The target is a phosphosugar-binding transcriptional regulator from Lactobacillales, or possibly one domain of it.

Target sequence: MLIQEKIRQTNFSDAEQNVINYILNRPQSLNLTIKEVAEAAFVHPSTLIRIAKKLDFTGWLEFKTAFSKEQDYLTHHFQTVDANLPFAPKDGLLRIASKLAQLEQTTISDTLSLLQHDALKKAKELLLSARITRIFGNNANTLIAQDFAVKMNRIGKIVTTSQIQGETAYEAYNLTPSDAAILISYTGENKMILQTAHILSQQHVPIIAITSIGDNSLMQLATCTLQMTTRERLYSKIGNFTTNLSITYLLDVLYSVVFAENYQQELDHLIKIGQQIDHRQISSTIMAEKKQPPVQIHDSFTPN

The site is mostly helical, with hydrophobic side chains (I34, P45, I49, W60, L61), basic ones (K35, R50, K53, K64) and polar S46. Loops contribute T33, H44 and G59. A 77-residue minibinder meets this surface mainly through its third and fourth helices.

Starting binder: SDLEFLREGARAIAAAAPNLTLEEARRRLQELIAEGQRRGVLDNAYEAAYDASEAFRREMRRRGIDVPDDEFFKGVN

Predicted starting complex, target first:
């Protein structure tokens, strides 16, 4: 549920409604202090705190930060191509391809705009410390996640996907606090995923959620949340172009931040193993391996 | 830290609530807000003051005195 939807469902006093109307009509008011907003809306600062608490925030600062971020995302126009109907019946082949390229480019930018440093840092820490990581999602989500599992396993991080129907509860119950789970749900309201999340919470297993913007049941159970692009309807669309790409991108980011923790060691490991097992024939010089170390790390004086 | 200072200040006011008059509570809450303003954490200071005021108002209600939740925030500067 979006914060603006919660606002519409919440009963406010006349004073509270004056504040709500003020901030909805003046988006830049969210840059003001609590005192400045209260004065402008002809209320006391306690009115603002009461609003935030009615909306299940700890206070006004938490509310205004979250609400400002949601409003920025909803009003931001990353793309001219519709996520649900990205091309028209009369579009030619290369025009369809061009529109999908534009949609995918903006999907990456949209997903990047939702990344939060502290959520990404927490997810990295959980993946680094986990004995194993198990990924739960619908069939399409777990197919996408298999690529991430391959990448992680090649650097010695044990990652598996949940694929056997009827076994998800057993797979969740057998995880421990030394493990981690990634739960993928666009709506954050999928019943099987929520049952899995409840079991994991009982077992004190850290949960990394990948889900849409706004508050949802999965996010409330998660240790940390990575937000994905949230522009698709459930079924009145040509395909899951933006949701699938957004998940793929977030998992690539997770692999990359884990890899970067021990960059040279992980790279040397991949090369050493590749030299032993990968003897494929090449078809161009672009594919050729070199005798020297493959990449010099260019030192930036501004560390990560 | 500034946030820990505010939390400890609010906790001290809440703990003292059984022994505070309304005017003493107002003075302490206004001073907490003023210190938060000086430290550049005004929004956090109002939140801490509001939470401490709830503890005081709860104590007054036990005594049969109903104090509005905006009582300590009228004309604060």
């Amino acid at each position: 549920m979006l914060i603006q939807e919660k606002i519409r469902q919440t009963n406010f006093s006349d004073a509270e409604q004056n504040v709500i109307n003020y901030i909805l009509n003046r988006p830049q008011s969210l840059n003001l202090t609590i005192k400045e907003v209260a004065e402008a809306a002809f209320v006391h600062p306690s009115t603002l705190i009461r609003i935030a608490k009615k909306l299940d925030f700890t206070g006004w600062l938490e509310f205004k930060t979250a609400f400002s971020k949601e409003q920025d995302y909803l009003t931001h126009h990353f793309q001219t191509v519709d996520a649900n109907l990205p091309f028209a019946p009369k579009d030619g082949l290369l025009r369809i391809a061009s529109k999908l390229a534009q949609l995918e480019q903006t999907t990456i930018s949209d997903t990047l705009s939702l990344l939060q440093h502290d959520a990404l840092k927490k997810a990295k820490e959980l993946l680094l410390s986990a004995r194993i990581t198990r990924i739960f999602g619908n069939n399409a989500n777990t197919l996408i996640a298999q690529d991430f599992a391959v990448k992680m396993n090649r650097i010695g991080k044990i990652v598996t996907t949940s694929q056997i129907q009827g076994e998800t509860a057993y797979e969740a119950y057998n995880l421990t606090p030394s493990d981690a789970a990634i739960l993928i749900s666009y709506t954050g309201e999928n019943k099987m995923i929520l049952q899995t999340a409840h079991i994991l919470s009982q077992q004190h297993v850290p949960i990394i959620a990948i889900t849409s913007i706004g508050d949802n049941s999965l996010m409330q159970l998660a240790t940390c949340t990575l937000q994905m692009t949230t522009r698709e309807r459930l079924y009145s669309k040509i395909g899951n172009f933006t949701t699938n790409l957004s998940i793929t991108y977030l998992l690539d980011v997770l692999y990359s931040v884990v890899f970067a923790e021990n960059y040279q060691q992980e790279l040397d490991h991949l090369i050493k193993i590749g030299q032993q097992i990968d003897h494929r024939q090449i078809s161009s010089t672009i594919m050729a391996e070199k005798k020297q170390p493959p990449v010099q790390i260019h030192d930036s004086f501004t560390p990560n | 830290s500034d946030l820990e200072f505010l939390r400890e200040g609010a906790r001290a006011i809440a703990a003292a609530a059984p022994n505070l008059t309304l005017e003493e509570a107002r003075r302490r809450l206004q001073e907490l807000i003023a210190e938060g303003q000086r430290r550049g954490v005004l929004d956090n200071a109002y939140e801490a003051a509001y939470d401490a005021s709830e503890a005081f108002r709860r104590e007054m209600r036990r005594r049969g005195i109903d104090v509005p939740d905006d009582e300590f925030f009228k004309g604060v500067n």

All structures and binding effects here are computed predictions, not experimental measurements. Each trial is made on and compared with the template, the best design so far, and all changes are in the binder.

## Trial 1: Y46A+K74Q

With Y46A+K74Q, predicted affinity decreases. In the template, binder Y46 lies against target I34 and P45, while binder K74 touches target H44. The variant cannot be placed reliably, so its contacts are unknown. Alanine probably leaves the hydrophobic patch uncovered, though K74Q may share the blame.

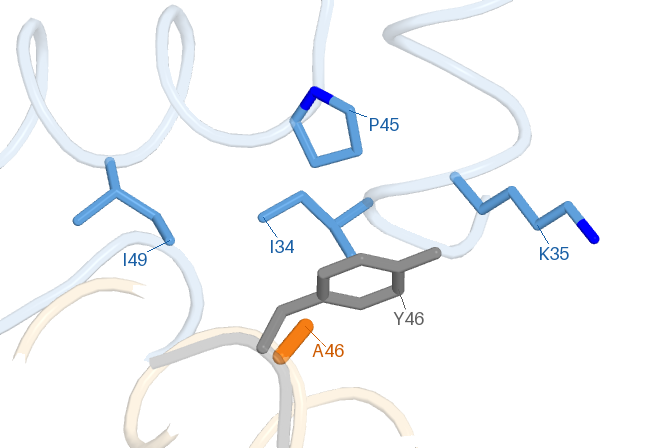
Y46A overlaid near target I34 and P45, with the old side chain gray, the new one orange and target residues blue. In every panel, a dashed line is a polar contact in that particular model; the text goes by what most predictions agree on, which may be fewer bonds.

## Trial 2: D43L+Y46Q

D43L+Y46Q is computed to be strongly unfavorable. Binder D43 sits against target T33 and I34, hydrogen bonds to the I34 backbone and forms a salt bridge with target K64. Leucine can supply neither polar interaction, and glutamine replaces the Y46 ring with a smaller, polar group. Either could explain why no dependable binding mode emerges.

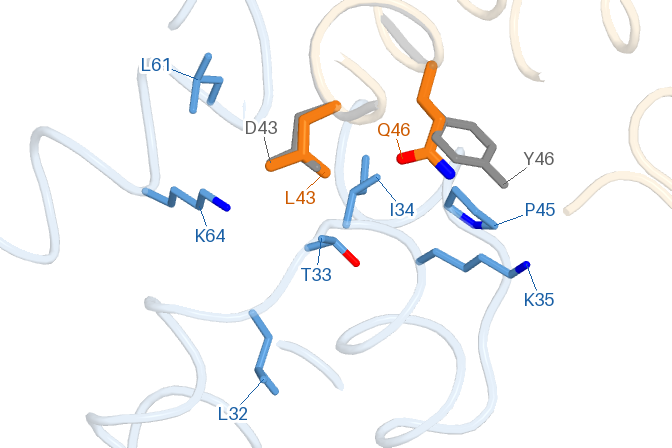
D43L+Y46Q overlaid near target T33, I34, P45 and K64.

## Trial 3: E47D+D51N

The calculation strongly disfavors E47D+D51N, and the variant's position on the target is uncertain. Binder E47 rests against target G59 and L61 and hydrogen bonds to the backbone of W60 and L61. Aspartate keeps the charge but is one carbon shorter, so it may not reach. Asparagine also removes the charge that pairs binder D51 with target K53.

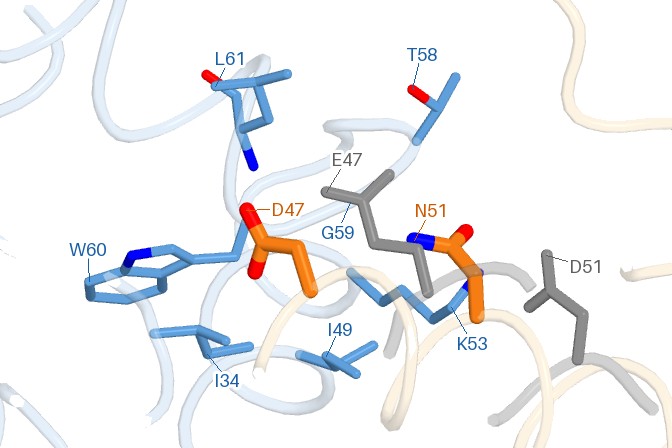
E47D+D51N overlaid near target K53, G59, W60 and L61.

## Trial 4: R7Y+E47V

R7Y+E47V is predicted to diminish binding sharply. Binder R7, on helix 1, has no lasting contact with the target, which makes E47V the likelier cause. A valine side chain cannot hydrogen bond to the backbone of target W60 and L61. The modelled complex is too uncertain to show any replacement contacts.

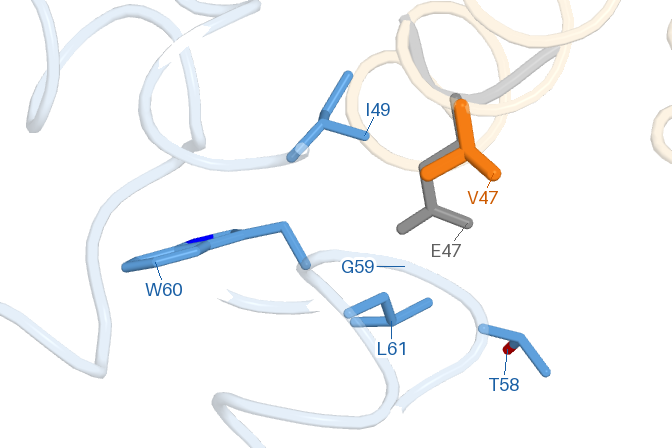
E47V overlaid near target G59, W60 and L61.

## Trial 5: L42Y+D43Q

Predicted affinity decreases steeply with L42Y+D43Q. Binder L42 only grazes target T33 and K35, and the variant gives no trustworthy placement for the bulkier tyrosine. Glutamine can still hydrogen bond, but it is neutral and longer than D43, so it may fit the target's I34 backbone poorly.

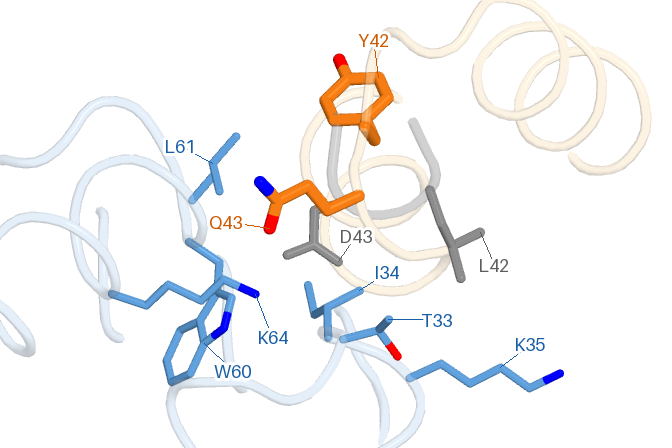
L42Y+D43Q overlaid near target T33, I34, K35 and K64.

## Trial 6: Y50S

Y50S alone is strongly disfavored by the calculation. The binder's tyrosine spreads across target S46, I49 and K53, and with serine the binder no longer docks convincingly. This single change shows that Y50 matters to the prediction, probably because its ring covers a surface that serine is too small to span.

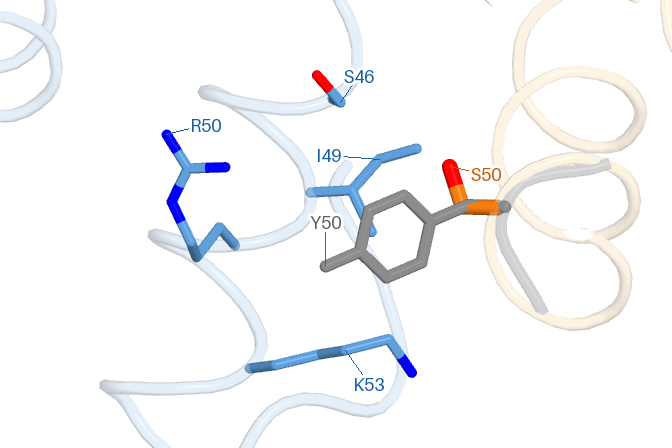
Y50S overlaid near target S46, I49, R50 and K53.

## Trial 7: E47D+D69E

E47D+D69E is computed to be unfavorable. Both changes preserve charge while altering reach. The shorter acid may miss the backbone of target W60 and L61, and the longer one may disturb the salt bridge from binder D69 to target R50. No reliable geometry tells them apart, but keeping the charges is not enough.

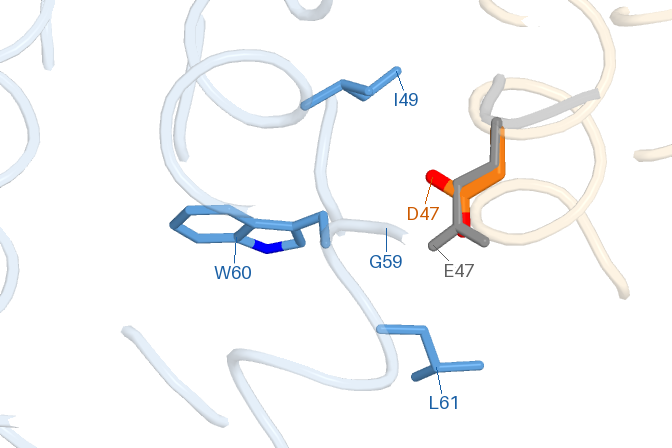
E47D overlaid near target I49, G59, W60 and L61.

## Trial 8: I33V+N44E

For I33V+N44E, predicted affinity increases. Binder position 33, on helix 2, stays clear of the target with either residue. Binder N44 only brushes target L61, whereas E44 settles against it, perhaps helped by its extra methylene. Binder E47 also gains contact with target I49, while D43 loses its salt bridge to target K64, so that pairing looks dispensable.

N44E is the more visible contributor, but neither change is tested alone. Both enter the template.

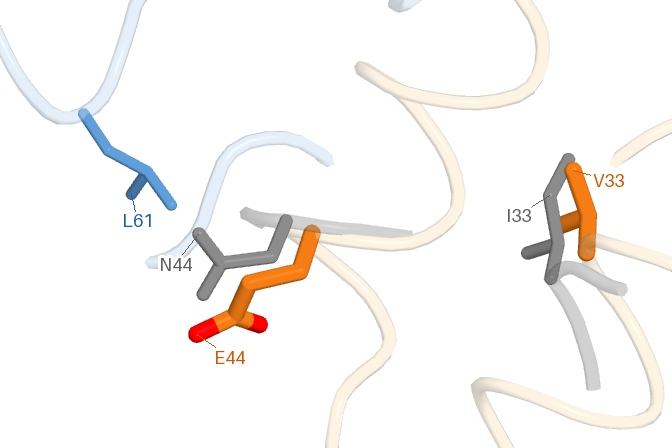
I33V+N44E, with target L61 drawn.

## Trial 9: N77M

N77M is predicted to boost binding. The binder's C-terminal asparagine makes only glancing contact with target K35 and E39. Methionine instead lies against target H44, P45 and S46, where its flexible, nonpolar side chain plausibly suits the histidine and proline rings. Binder D70 and K74 lose contact with H44, yet the net effect is favorable and M77 is carried forward.

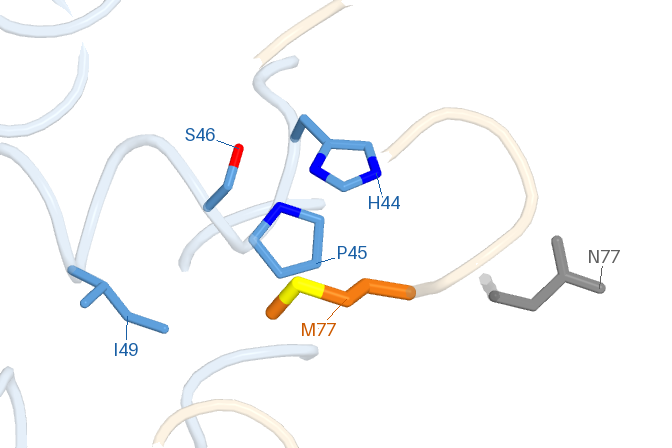
N77M near target H44, P45 and S46, with the earlier binder overlaid.

## Trial 10: E44L+E47Q

E44L+E47Q is computed to be highly unfavorable, with no well-defined complex. Leucine looks like a reasonable neighbor for target L61, and glutamine has nearly the shape of binder E47. However, an amide is generally a weaker partner than a carboxylate for backbone NH groups, such as those of target W60 and L61. That may explain the result, although removing the E44 charge could also matter.

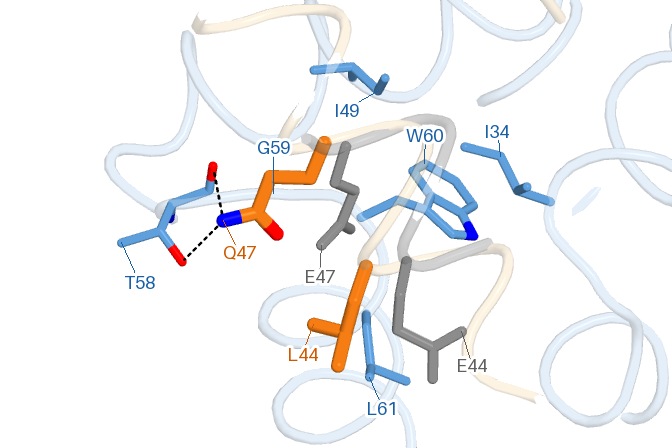
E44L+E47Q near target G59, W60 and L61.

## Trial 11: D43I+Y50W

Predicted affinity decreases greatly for D43I+Y50W. In this template, binder D43 touches target T33, I34 and L61 and retains its hydrogen bond to the I34 backbone, which isoleucine's side chain cannot make. Binder Y50 covers target S46, I49, R50 and K53, where tryptophan may be the wrong shape. The variant's docking is too doubtful to check either idea.

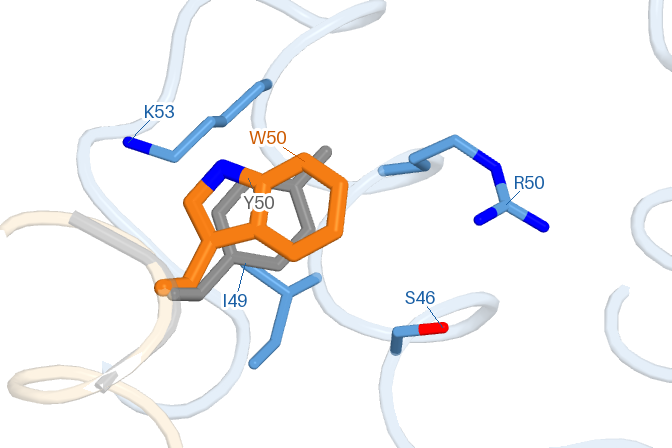
Y50W overlaid near target S46, I49, R50 and K53.

## Trial 12: L42T

L42T leaves predicted affinity essentially unchanged. Binder L42 just skims target K35, and threonine makes no persistent contact, suggesting that this edge position contributes little. The template keeps leucine.

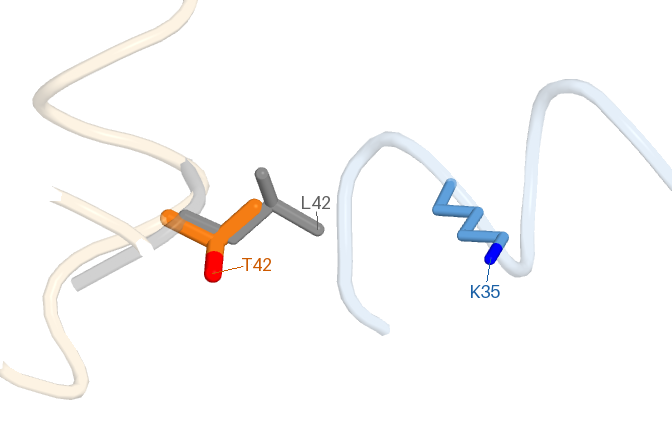
L42T near target K35.

## Trial 13: E47T+D69T

The calculation heavily disfavors E47T+D69T and cannot settle on a binding mode. Threonine is short and neutral, so at binder position 47 it probably cannot reach the backbone of target W60 and L61. At binder position 69, it cannot form the salt bridge with target R50.

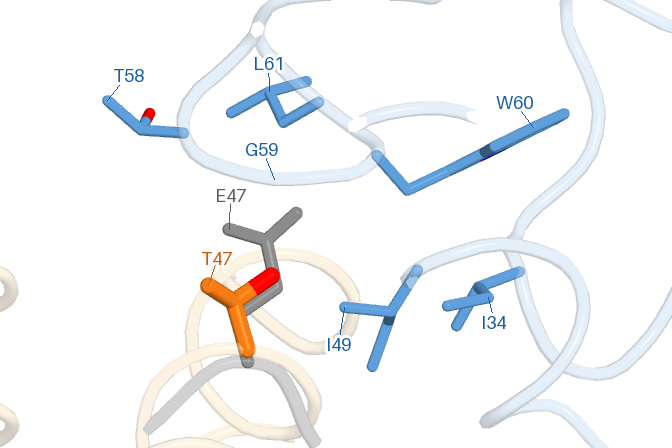
E47T near target I49, G59, W60 and L61.

## Trial 14: Y50W+E54I

Y50W+E54I is predicted to diminish binding severely, leaving the binder's placement unresolved. Binder E54 forms a salt bridge with target K53 in this template, and isoleucine removes that charge beside the enlarged ring at binder position 50. Tryptophan has now fared badly with two different partners, which suggests a poor fit without isolating it.

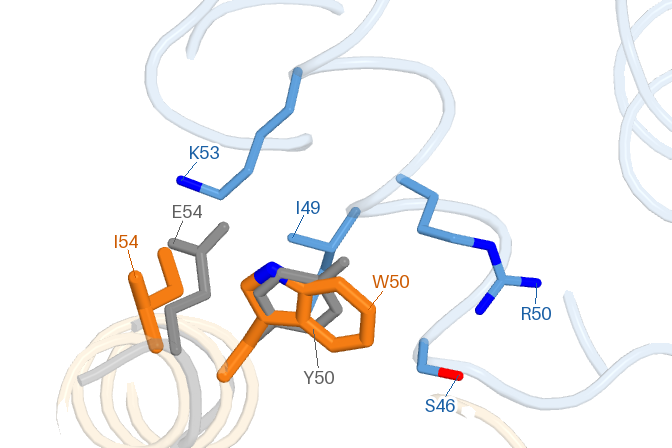
Y50W+E54I overlaid near target S46, I49, R50 and K53.

## Trial 15: D51I+F73T

With D51I+F73T, predicted affinity decreases. Binder I51 only grazes target K53, and the salt bridges to that lysine from both D51 and E54 disappear. Binder F73 lies against target H44 and S46 and has a backbone hydrogen bond to H44, while T73 keeps only faint contact.

Binder K74 takes over the packing and backbone hydrogen bond at H44, but D69 loses its packing against target R50. Leaving K53 without its acidic partners is a plausible cause, though the two changes are not separated.

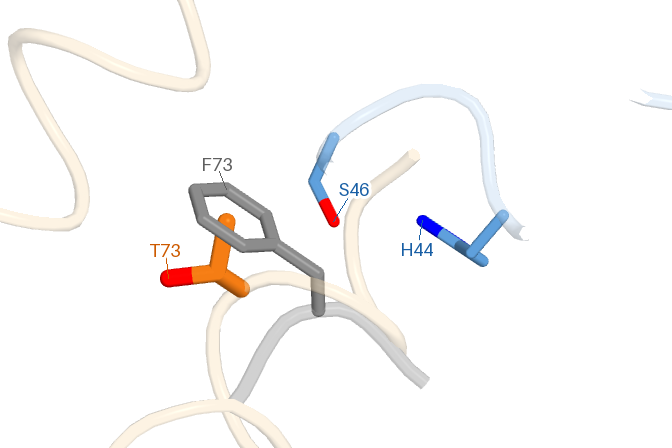
F73T near target H44 and S46.

## Trial 16: Q30K+F73L

Q30K+F73L is favored by the calculation. Binder position 30, on helix 2, has no regular target contact before or after. Like threonine, L73 only brushes target H44 and S46 and lacks the backbone hydrogen bond, so the phenylalanine contacts appear optional. Binder D70 regains contact with H44, while M77 loses contact with target S46.

These contacts do not explain the gain, and neither change can be credited alone. Both are kept.

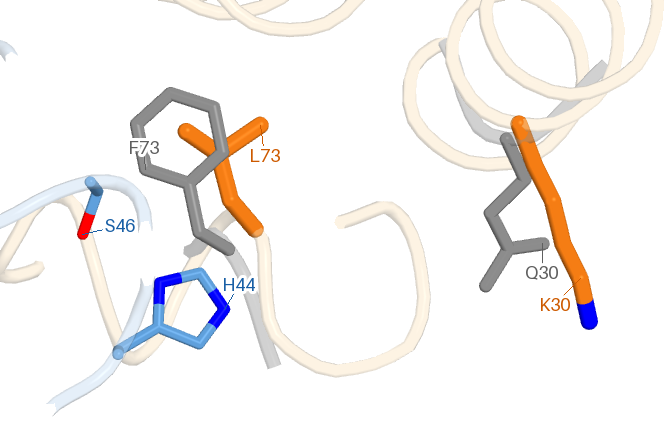
Q30K+F73L, with target H44 and S46 drawn.

## What this target wants from a binder

The best design carries Q30K+I33V+N44E+F73L+N77M. Its predicted binding is far better than that of the start, and its interface is modelled with confidence.

Final binder: SDLEFLREGARAIAAAAPNLTLEEARRRLKELVAEGQRRGVLDEAYEAAYDASEAFRREMRRRGIDVPDDEFLKGVM

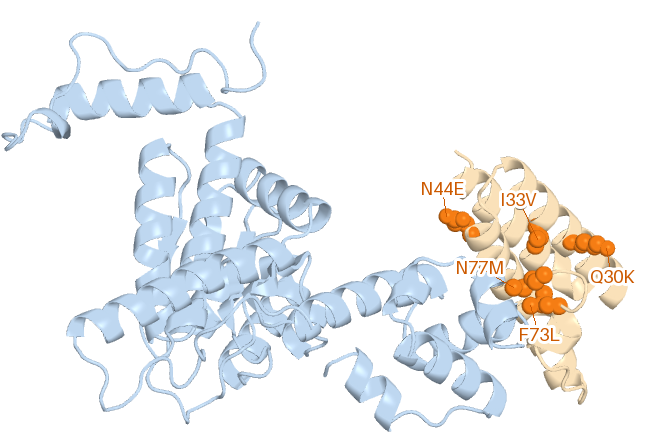
The final complex, with the target pale blue, the binder pale orange and the side chains that differ from the start as orange spheres.

The predictions favor preserving the core of binder helix 3. That means a short acid, D43, at the backbone of target I34, and a longer one, E47, at the backbone of target W60 and L61. It also means tyrosines at binder positions 46, over target I34 and P45, and 50, over target S46, I49 and K53. Only Y50 is tested alone, so the case for the others rests on paired changes and contacts.

Around that core, the predictions favor acids facing the target's basic residues: binder D51 with target K53, and binder D69 with target R50, where it also hydrogen bonds to S46. Binder E44 fits against target L61, and D70 against target H44. The clearest single gain is the nonpolar M77 over target H44 and P45. Binder position 42 tolerates threonine, and position 73 need not be aromatic.

The calculations argue against shortening or neutralizing binder E47, replacing D43 with a neutral side chain, shrinking either tyrosine, putting tryptophan at position 50, or removing the acids that face target R50 and K53.